# Mutating a minibinder against an ADF-H domain-containing protein

The target is a fungal ADF-H domain-containing protein.

Target sequence: MADVSDPAIQAAYEDVRSDAKPTNWLLLDYGEKGDKLSVTATGEGGLDELKSKLDDSRASYGYARIEYAVDVESKRVRMVYIIWIGKDVKVMRRGKTSVQSADVKKVLHSFSLEIPASTREELDEKAVVERLKKYTGANYGAGR

Starting binder, the first lead: SSLDEVRDFAKYMIFAVKDRSTYSKATKRSHVRVFRQVVIELIDHVNKSGASEGAKRYFTINAIGLLERVVYYQEKYVN

This is the structural model for those sequences.
Amino acid sequence: MADVSDPAIQAAYEDVRSDAKPTNWLLLDYGEKGDKLSVTATGEGGLDELKSKLDDSRASYGYARIEYAVDVESKRVRMVYIIWIGKDVKVMRRGKTSVQSADVKKVLHSFSLEIPASTREELDEKAVVERLKKYTGANYGAGR
Amino acid sequence: SSLDEVRDFAKYMIFAVKDRSTYSKATKRSHVRVFRQVVIELIDHVNKSGASEGAKRYFTINAIGLLERVVYYQEKYVN
């Protein structure tokens, strides 16, 4: 079972969701041993900055606030949940990350899109925005 | 050790299948499928290693036994 008990996780989640805070992404990583997760990075530079912190040797969970234009006068804010499994991650960590994403969703529970990714191209913001436009309405905080 | 990690993962899987009321049956089945794949890949990895034939057999028998136990709980509580 993933250990998500660190209160910093909930605090970072609340920062990313807040319209009043500049923080727009967080990253969770496993410790060297065991299945304890901790907040290893947060930032204000959006999805591109989050992507710069990913590593091919690590499995990480990400949560990001995405703002995009719907038309000339309308903008939308949506949250995305990212399950990053780097290409060099060993099989045990890969399997645990996939299964334990359900534990992480109990804390990071409100988002419009879940994105499993193993390449940075899968997290290209333009592509993510296009997926968000297609999934609007079908994914009402569906971290279930 | 790798076998200890498989044992710990199997305990989590049994808990998730048996006791986790918030998981759907589909989610539970998906988790067991992932665990099966992990066991298969680890057995393949161990059999390709430089370990003794006895160590390879010991790992394989025990890892399959743990998988069978998880599958038993899936059949009993999910299927």

All structures here are computed models, and all binding outcomes are predictions drawn from them rather than measurements.

## Tyr12→Val + Val34→Trp

In binder helix 1, Tyr12 touches target Met1 and Val99 and hydrogen-bonds to target Asp103. In binder helix 2, Val34 rests against target Gly95 and Val99. Is Tyr12→Val + Val34→Trp tolerated without loss of predicted affinity?

Prediction: No, much of the computed affinity is lost, and the mutant has no reliable placement on the target. Tryptophan may be too bulky beside the target helix, though the mutations' effects cannot be separated.

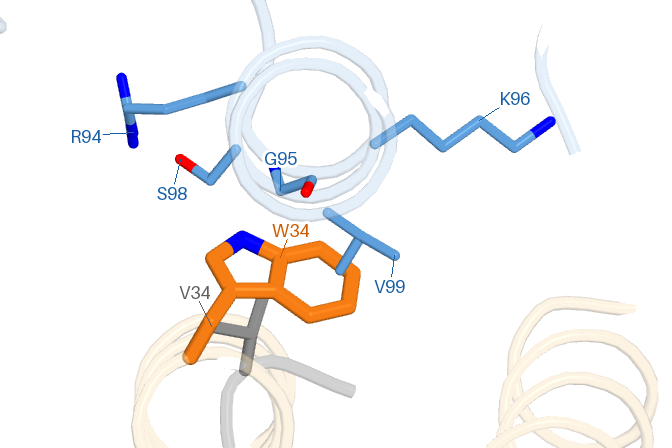
Val34→Trp, with the old side chain gray, the new one orange, and target Arg94, Gly95, Lys96, Ser98 and Val99 blue. The close-ups each come from a single predicted structure, whose polar contacts are dashed; the description keeps to bonds found in a majority of the models.

## Val38→His + Glu41→Phe

On binder helix 2, Val38 contacts target Met92, while Glu41 touches target Val91 and forms a salt bridge with target Arg94. How would you describe the impact of these mutations on modeled binding?

Prediction: Strongly negative, most likely. No dependable binding geometry emerges. A larger, polar histidine may suit the methionine poorly, and phenylalanine cannot form the salt bridge.

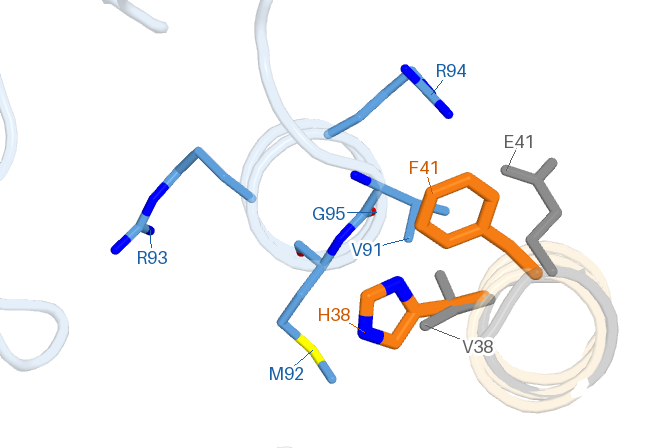
Val38→His + Glu41→Phe overlaid on the earlier pose, with target Val91, Met92, Arg93, Arg94 and Gly95.

## Val38→Trp

Binder Val38, which meets target Met92, now changes alone. Is it true, as a colleague expects, that this mutant binds more poorly than the current lead?

Prediction: Yes, it is predicted to bind far more poorly, and its position on the target is uncertain. Tryptophan is also hydrophobic, so size is the likelier problem.

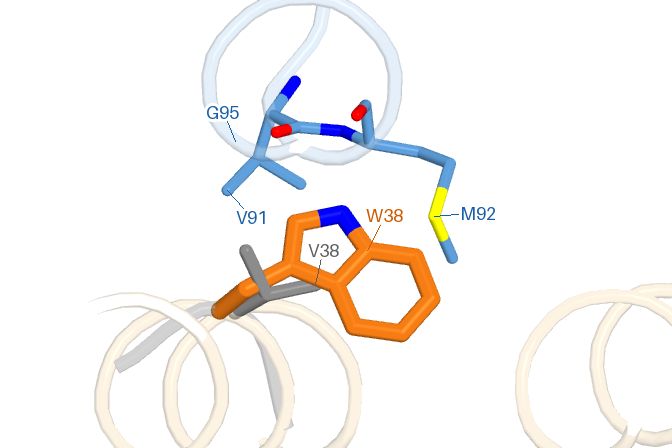
Val38→Trp overlaid on the earlier pose, with target Val91, Met92 and Gly95.

## Leu42→Pro

Leu42, in binder helix 2, leans on target Val91. Is the proline mutant predicted to be worse at binding than the current lead?

Prediction: Yes, far worse, with no convincing modeled complex. Proline lacks the backbone hydrogen that a helix uses for bonding, so it probably distorts this stretch.

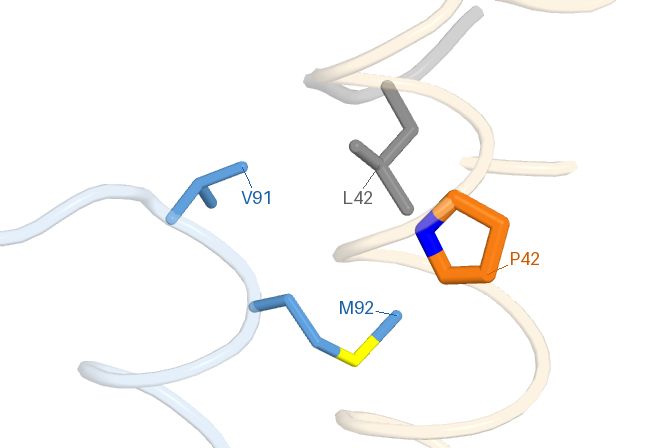
Leu42→Pro overlaid on the earlier pose, with target Val91 and Met92.

## Phe9→Tyr + Arg20→Lys

Phe9, in binder helix 1, nestles among target Met92, Gly95, Lys96 and Val99. Binder loop residue Arg20 makes no lasting contact. If I introduce both mutations, does predicted binding go down?

Prediction: Yes, it drops sharply, and the model finds no trustworthy arrangement. Burying tyrosine's hydroxyl in a largely nonpolar patch could be costly, although the lysine may contribute.

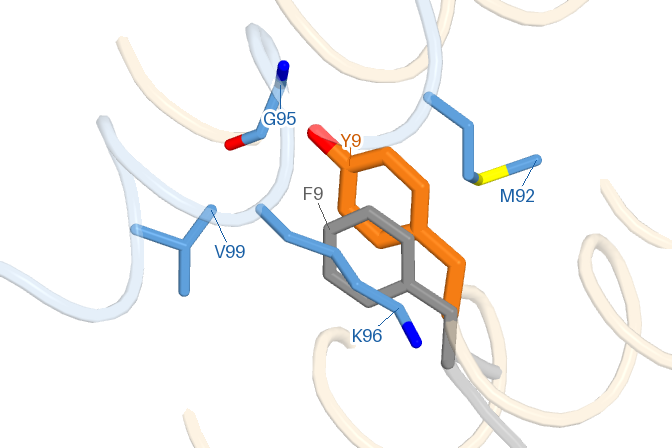
Phe9→Tyr beside target Met92, Gly95, Lys96 and Val99.

## Ala55→Glu

Ala55, in binder helix 3, has no consistent contact with the target. Does the glutamate mutant bind more tightly in the model than the current lead?

Prediction: No, about as tightly. Glutamate does not engage the target either, which probably explains the result. The starting binder remains the lead.

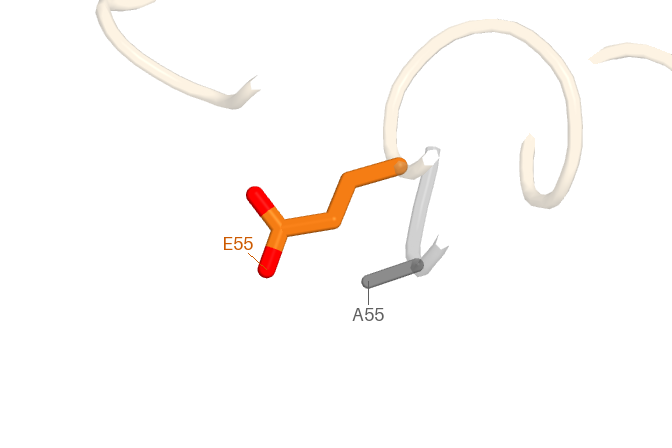
Ala55→Glu, with no target residue near enough to draw.

## Tyr12→Glu

Binder Tyr12 lies against target Met1 and Val99 and hydrogen-bonds to target Asp103. Is glutamate tolerated here without loss of predicted affinity?

Prediction: Yes, and computed affinity even improves greatly, making this the current lead. Binder Glu12 still touches target Met1 and hydrogen-bonds to its backbone and to target Gln100. A carboxylate is a good hydrogen-bond acceptor, and these bonds apparently outweigh repulsion from target Asp35 and Asp103 nearby.

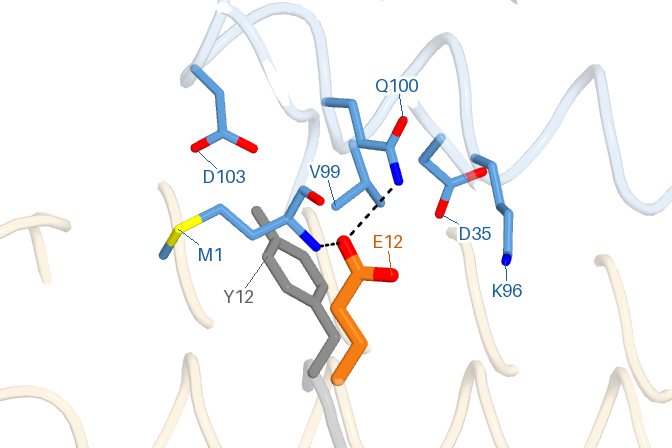
Tyr12→Glu among target Met1, Asp35, Lys96, Val99, Gln100 and Asp103.

## Thr22→Glu + His45→Glu

Binder loop residue Thr22 only grazes target Lys106, and His45 in binder helix 2 brushes target Val91. How would you describe this pair's impact on modeled binding?

Prediction: Positive, most likely, and both join Glu12 in the current lead. Binder Glu22 lies against target Lys106 in a salt bridge, while binder Glu45 remains peripheral. Binder Arg20 now pairs with target Asp103, despite nearing the positive Lys106. The new charge pairs plausibly explain the gain, but neither mutation is tested alone.

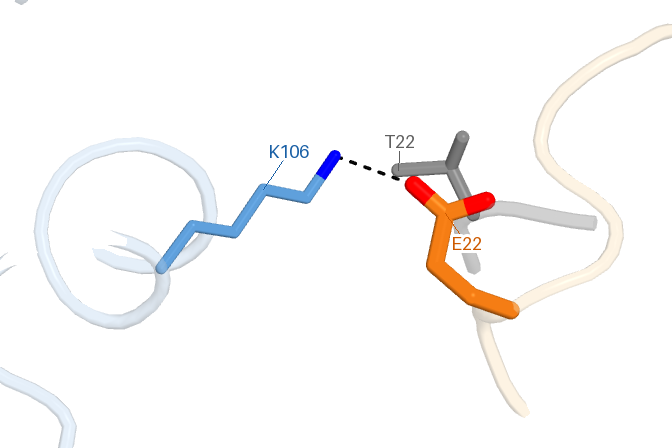
Thr22→Glu beside target Lys106.

## His31→Val + Leu42→Trp

In binder helix 2, His31 touches target Val99 and hydrogen-bonds to its backbone, while Leu42 meets target Val91. A colleague expects this mutant to bind more poorly than the current lead. Do you agree?

Prediction: Yes, modeled binding is much weaker. Binder Val31 touches target Val99 without the hydrogen bond, and binder Trp42 spans target Val91 and Met92. Packing is lost between binder Val38 and target Met92, and between binder Glu22 and target Lys106, suggesting that the interface shifts.

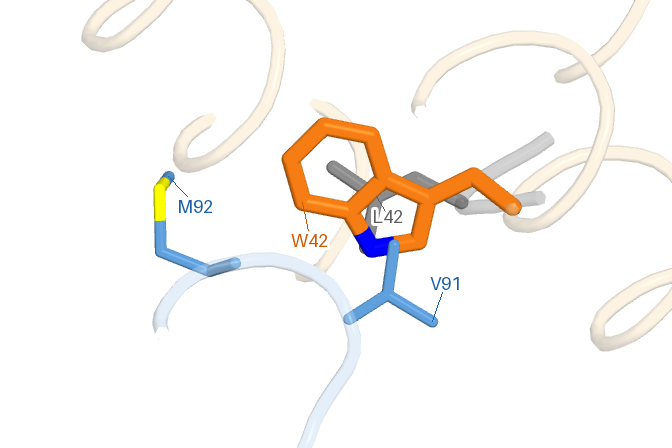
Leu42→Trp beside target Val91 and Met92.

## Arg20→Val + Val34→Leu

Binder Arg20 forms a salt bridge with target Asp103, and binder Val34 now sits against target Gly95, Ser98 and Val99. Is this mutant's predicted binding worse than the current lead's?

Prediction: Yes, worse. Binder Val20 merely skims target Met1 and Lys106, while binder Leu34 keeps target Ser98 and Val99 but loses Gly95. The missing salt bridge, the altered fit or both could be responsible.

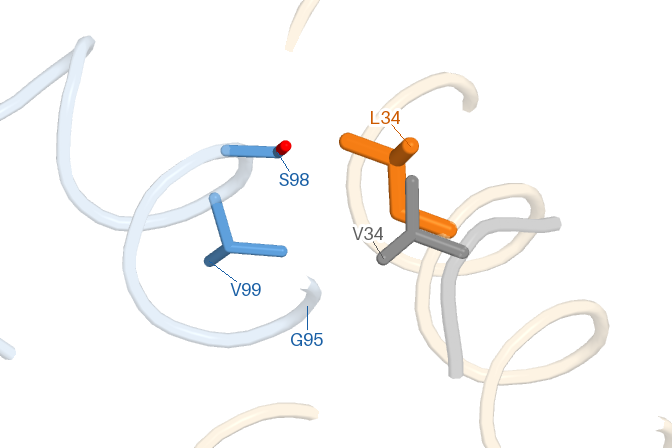
Val34→Leu beside target Gly95, Ser98 and Val99.

## Phe9→Trp + Tyr23→Met

Binder Phe9 covers target Met92, Gly95, Lys96 and Val99. Binder loop residue Tyr23 touches target Ala102 and hydrogen-bonds to target Asp103. If I make both mutations, does computed binding go down?

Prediction: Yes, it drops steeply. Binder Trp9 retains only target Met92 and Lys96, and binder Met23 contacts target Met1. Binder Glu12 also loses its packing against target Met1 and its bond to target Gln100. The larger ring may unseat helix 1, though the methionine could share the blame.

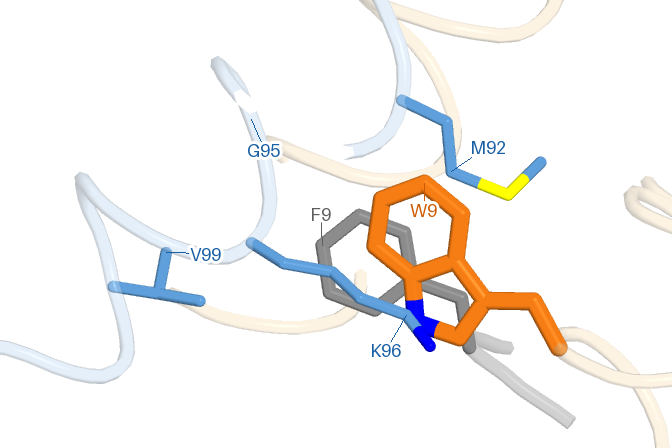
Phe9→Trp beside target Met92, Gly95, Lys96 and Val99.

## Tyr23→Asn

Here only binder Tyr23, the partner of target Ala102 and Asp103, changes. Is the mutant expected to bind more tightly than the current lead?

Prediction: No, less tightly. Asparagine scarcely reaches target Ala102 and makes no bond to target Asp103. A small polar residue may lack the nonpolar bulk that suits this loop position.

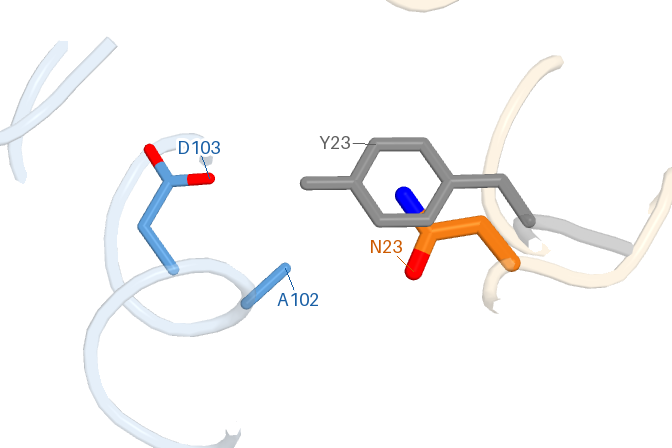
Tyr23→Asn beside target Ala102 and Asp103.

## Val38→Met + Glu41→Val

Binder Val38 now contacts target Val91 and Met92, and binder Glu41 touches target Val91 while pairing with target Arg94. Are these mutations tolerated without loss of predicted affinity?

Prediction: No, the computed loss is large. Both new side chains keep the same packing partners, but the salt bridge disappears. Losing that charge pair may hurt, as may methionine's extra length.

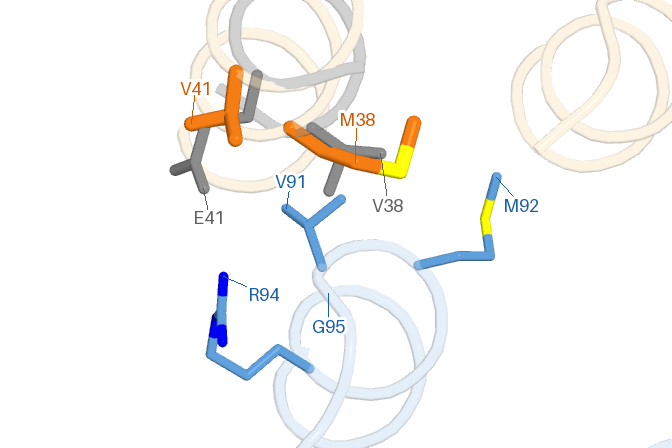
Val38→Met + Glu41→Val beside target Val91, Met92, Arg94 and Gly95.

## Val34→Leu + Leu42→Met

Binder Val34 fits against target Gly95, Ser98 and Val99, and binder Leu42 against target Val91. What impact would you expect these mutations to have on binding?

Prediction: Negative, most likely. Binder Met42 keeps target Val91 and, along with binder Glu5, gains contact with target Met92. Binder Leu34 again loses target Gly95. Glycine has no side chain, so compact valine may fit that shallow spot better, though leucine is never tested alone.

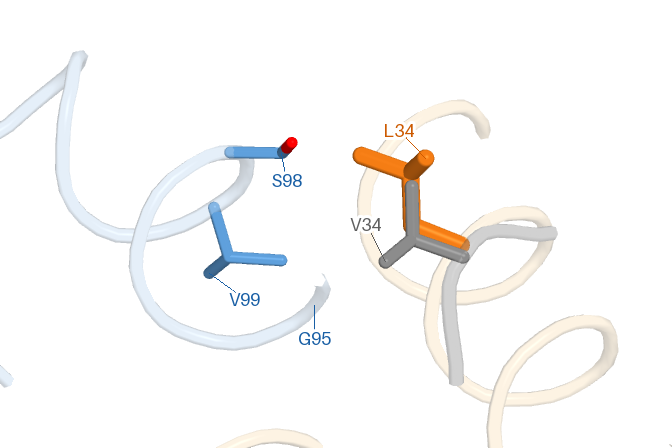
Val34→Leu with target Gly95, Ser98 and Val99.

## Val38→Met

Binder Val38, against target Val91 and Met92, changes while binder Glu41 stays. Is a colleague right to predict poorer binding than the current lead's?

Prediction: Yes, modeled binding is weaker. Methionine touches the same residues, so the contacts do not explain it, but a longer, more flexible chain may fit less well. The loss is smaller than with Val38→Met + Glu41→Val, suggesting that Glu41's salt bridge matters too.

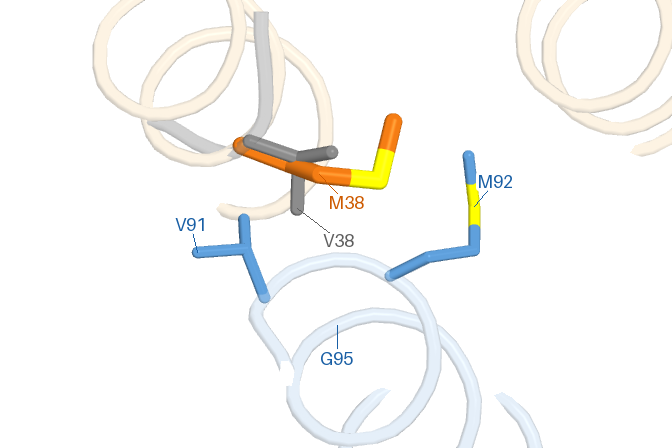
Val38→Met beside target Val91, Met92 and Gly95.

## Phe15→Tyr

Phe15, in binder helix 1, rests on target Met1. Is the tyrosine mutant worse at binding in the model than the current lead?

Prediction: No, they are comparable, and the lead keeps Phe15. The ring still meets target Met1, and the hydroxyl seems to add little.

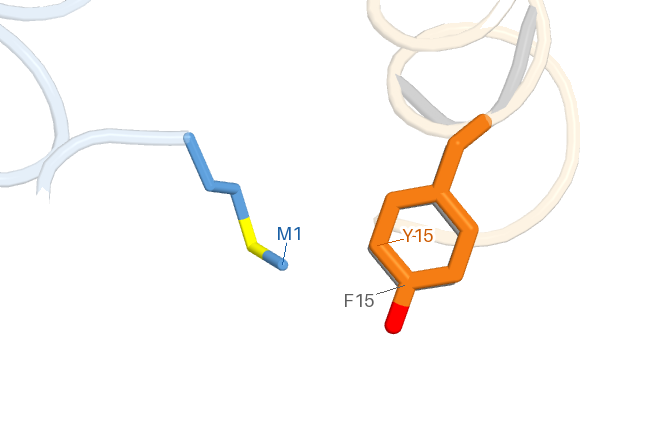
Phe15→Tyr beside target Met1.

## His31→Phe + Gly54→Glu

Binder His31 contacts target Val99 and bonds to its backbone, while Gly54 in binder helix 3 has no stable target partner. Is this mutant predicted to bind more tightly than the current lead?

Prediction: No, about as tightly, so neither mutation is kept. Binder Phe31 gives up the hydrogen bond but touches target Met1, Val99 and Ala102, and binder Glu54 stays unengaged. Target Met1 gains binder Tyr23 and loses binder Phe15, while binder Glu12 loses its bond to target Gln100. Gains and losses may cancel.

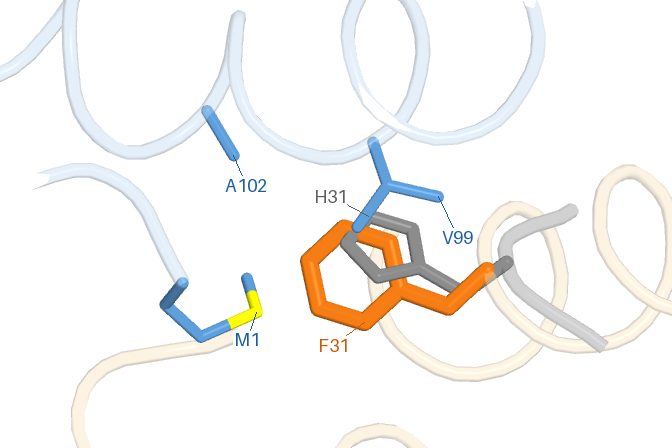
His31→Phe beside target Met1, Val99 and Ala102.

## Met13→Ile + Tyr23→Leu

Met13, in binder helix 1, touches target Val99, and binder Tyr23 engages target Ala102 and Asp103. If I introduce both mutations, does predicted binding go down?

Prediction: No, it goes up, and this mutant becomes the current lead. Binder Ile13 keeps target Val99, while binder Leu23 hardly reaches target Ala102 and loses the hydrogen bond to target Asp103. The contacts do not explain the gain. Isoleucine may pack more rigidly, or leucine may steady the loop, but neither can be credited alone.

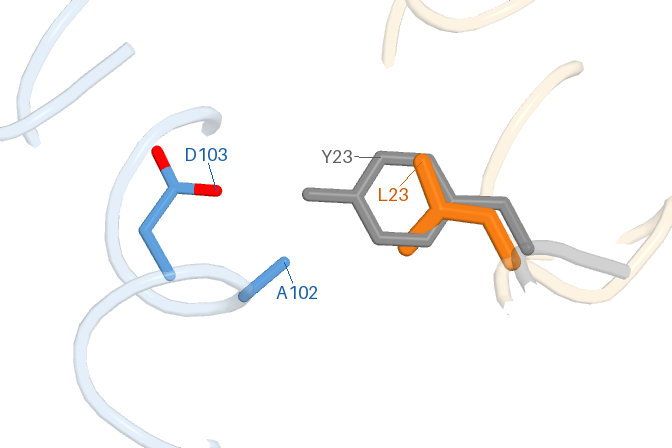
Tyr23→Leu beside target Ala102 and Asp103.

## What this target wants from a binder

The best design overall carries Tyr12→Glu + Met13→Ile + Thr22→Glu + Tyr23→Leu + His45→Glu. It is predicted to bind far better than the start, through a confidently modeled interface.

Final sequence: SSLDEVRDFAKEIIFAVKDRSELSKATKRSHVRVFRQVVIELIDEVNKSGASEGAKRYFTINAIGLLERVVYYQEKYVN

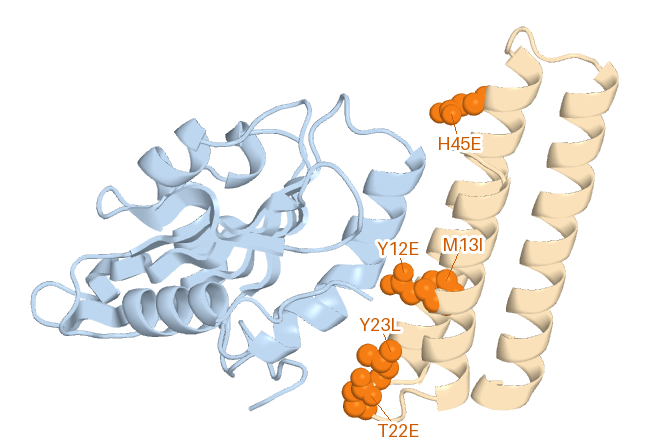
The final complex, with the target pale blue, the binder pale orange and the side chains that differ from the start as orange spheres.

The predictions favor closely fitting nonpolar side chains along the target helix from Val91 to Val99. On the binder, these are Phe9, Ile13, compact valines at 34 and 38, and Leu42. Either phenylalanine or tyrosine at binder position 15 can cover target Met1.

Around this core, they favor specific polar partners: binder Glu12 for target Gln100 and the Met1 backbone, and salt bridges from binder Arg20, Glu22 and Glu41 to target Asp103, Lys106 and Arg94, respectively. Binder position 31 appears to accept histidine or phenylalanine, and position 23 can do without its hydrogen bond when Leu23 accompanies Ile13.

The predictions argue against larger residues at binder position 38, proline at 42, asparagine at 23 and removing the charge at 41. Enlarging positions 9, 34 or 42 also looks unfavorable, although that evidence comes only from paired mutations.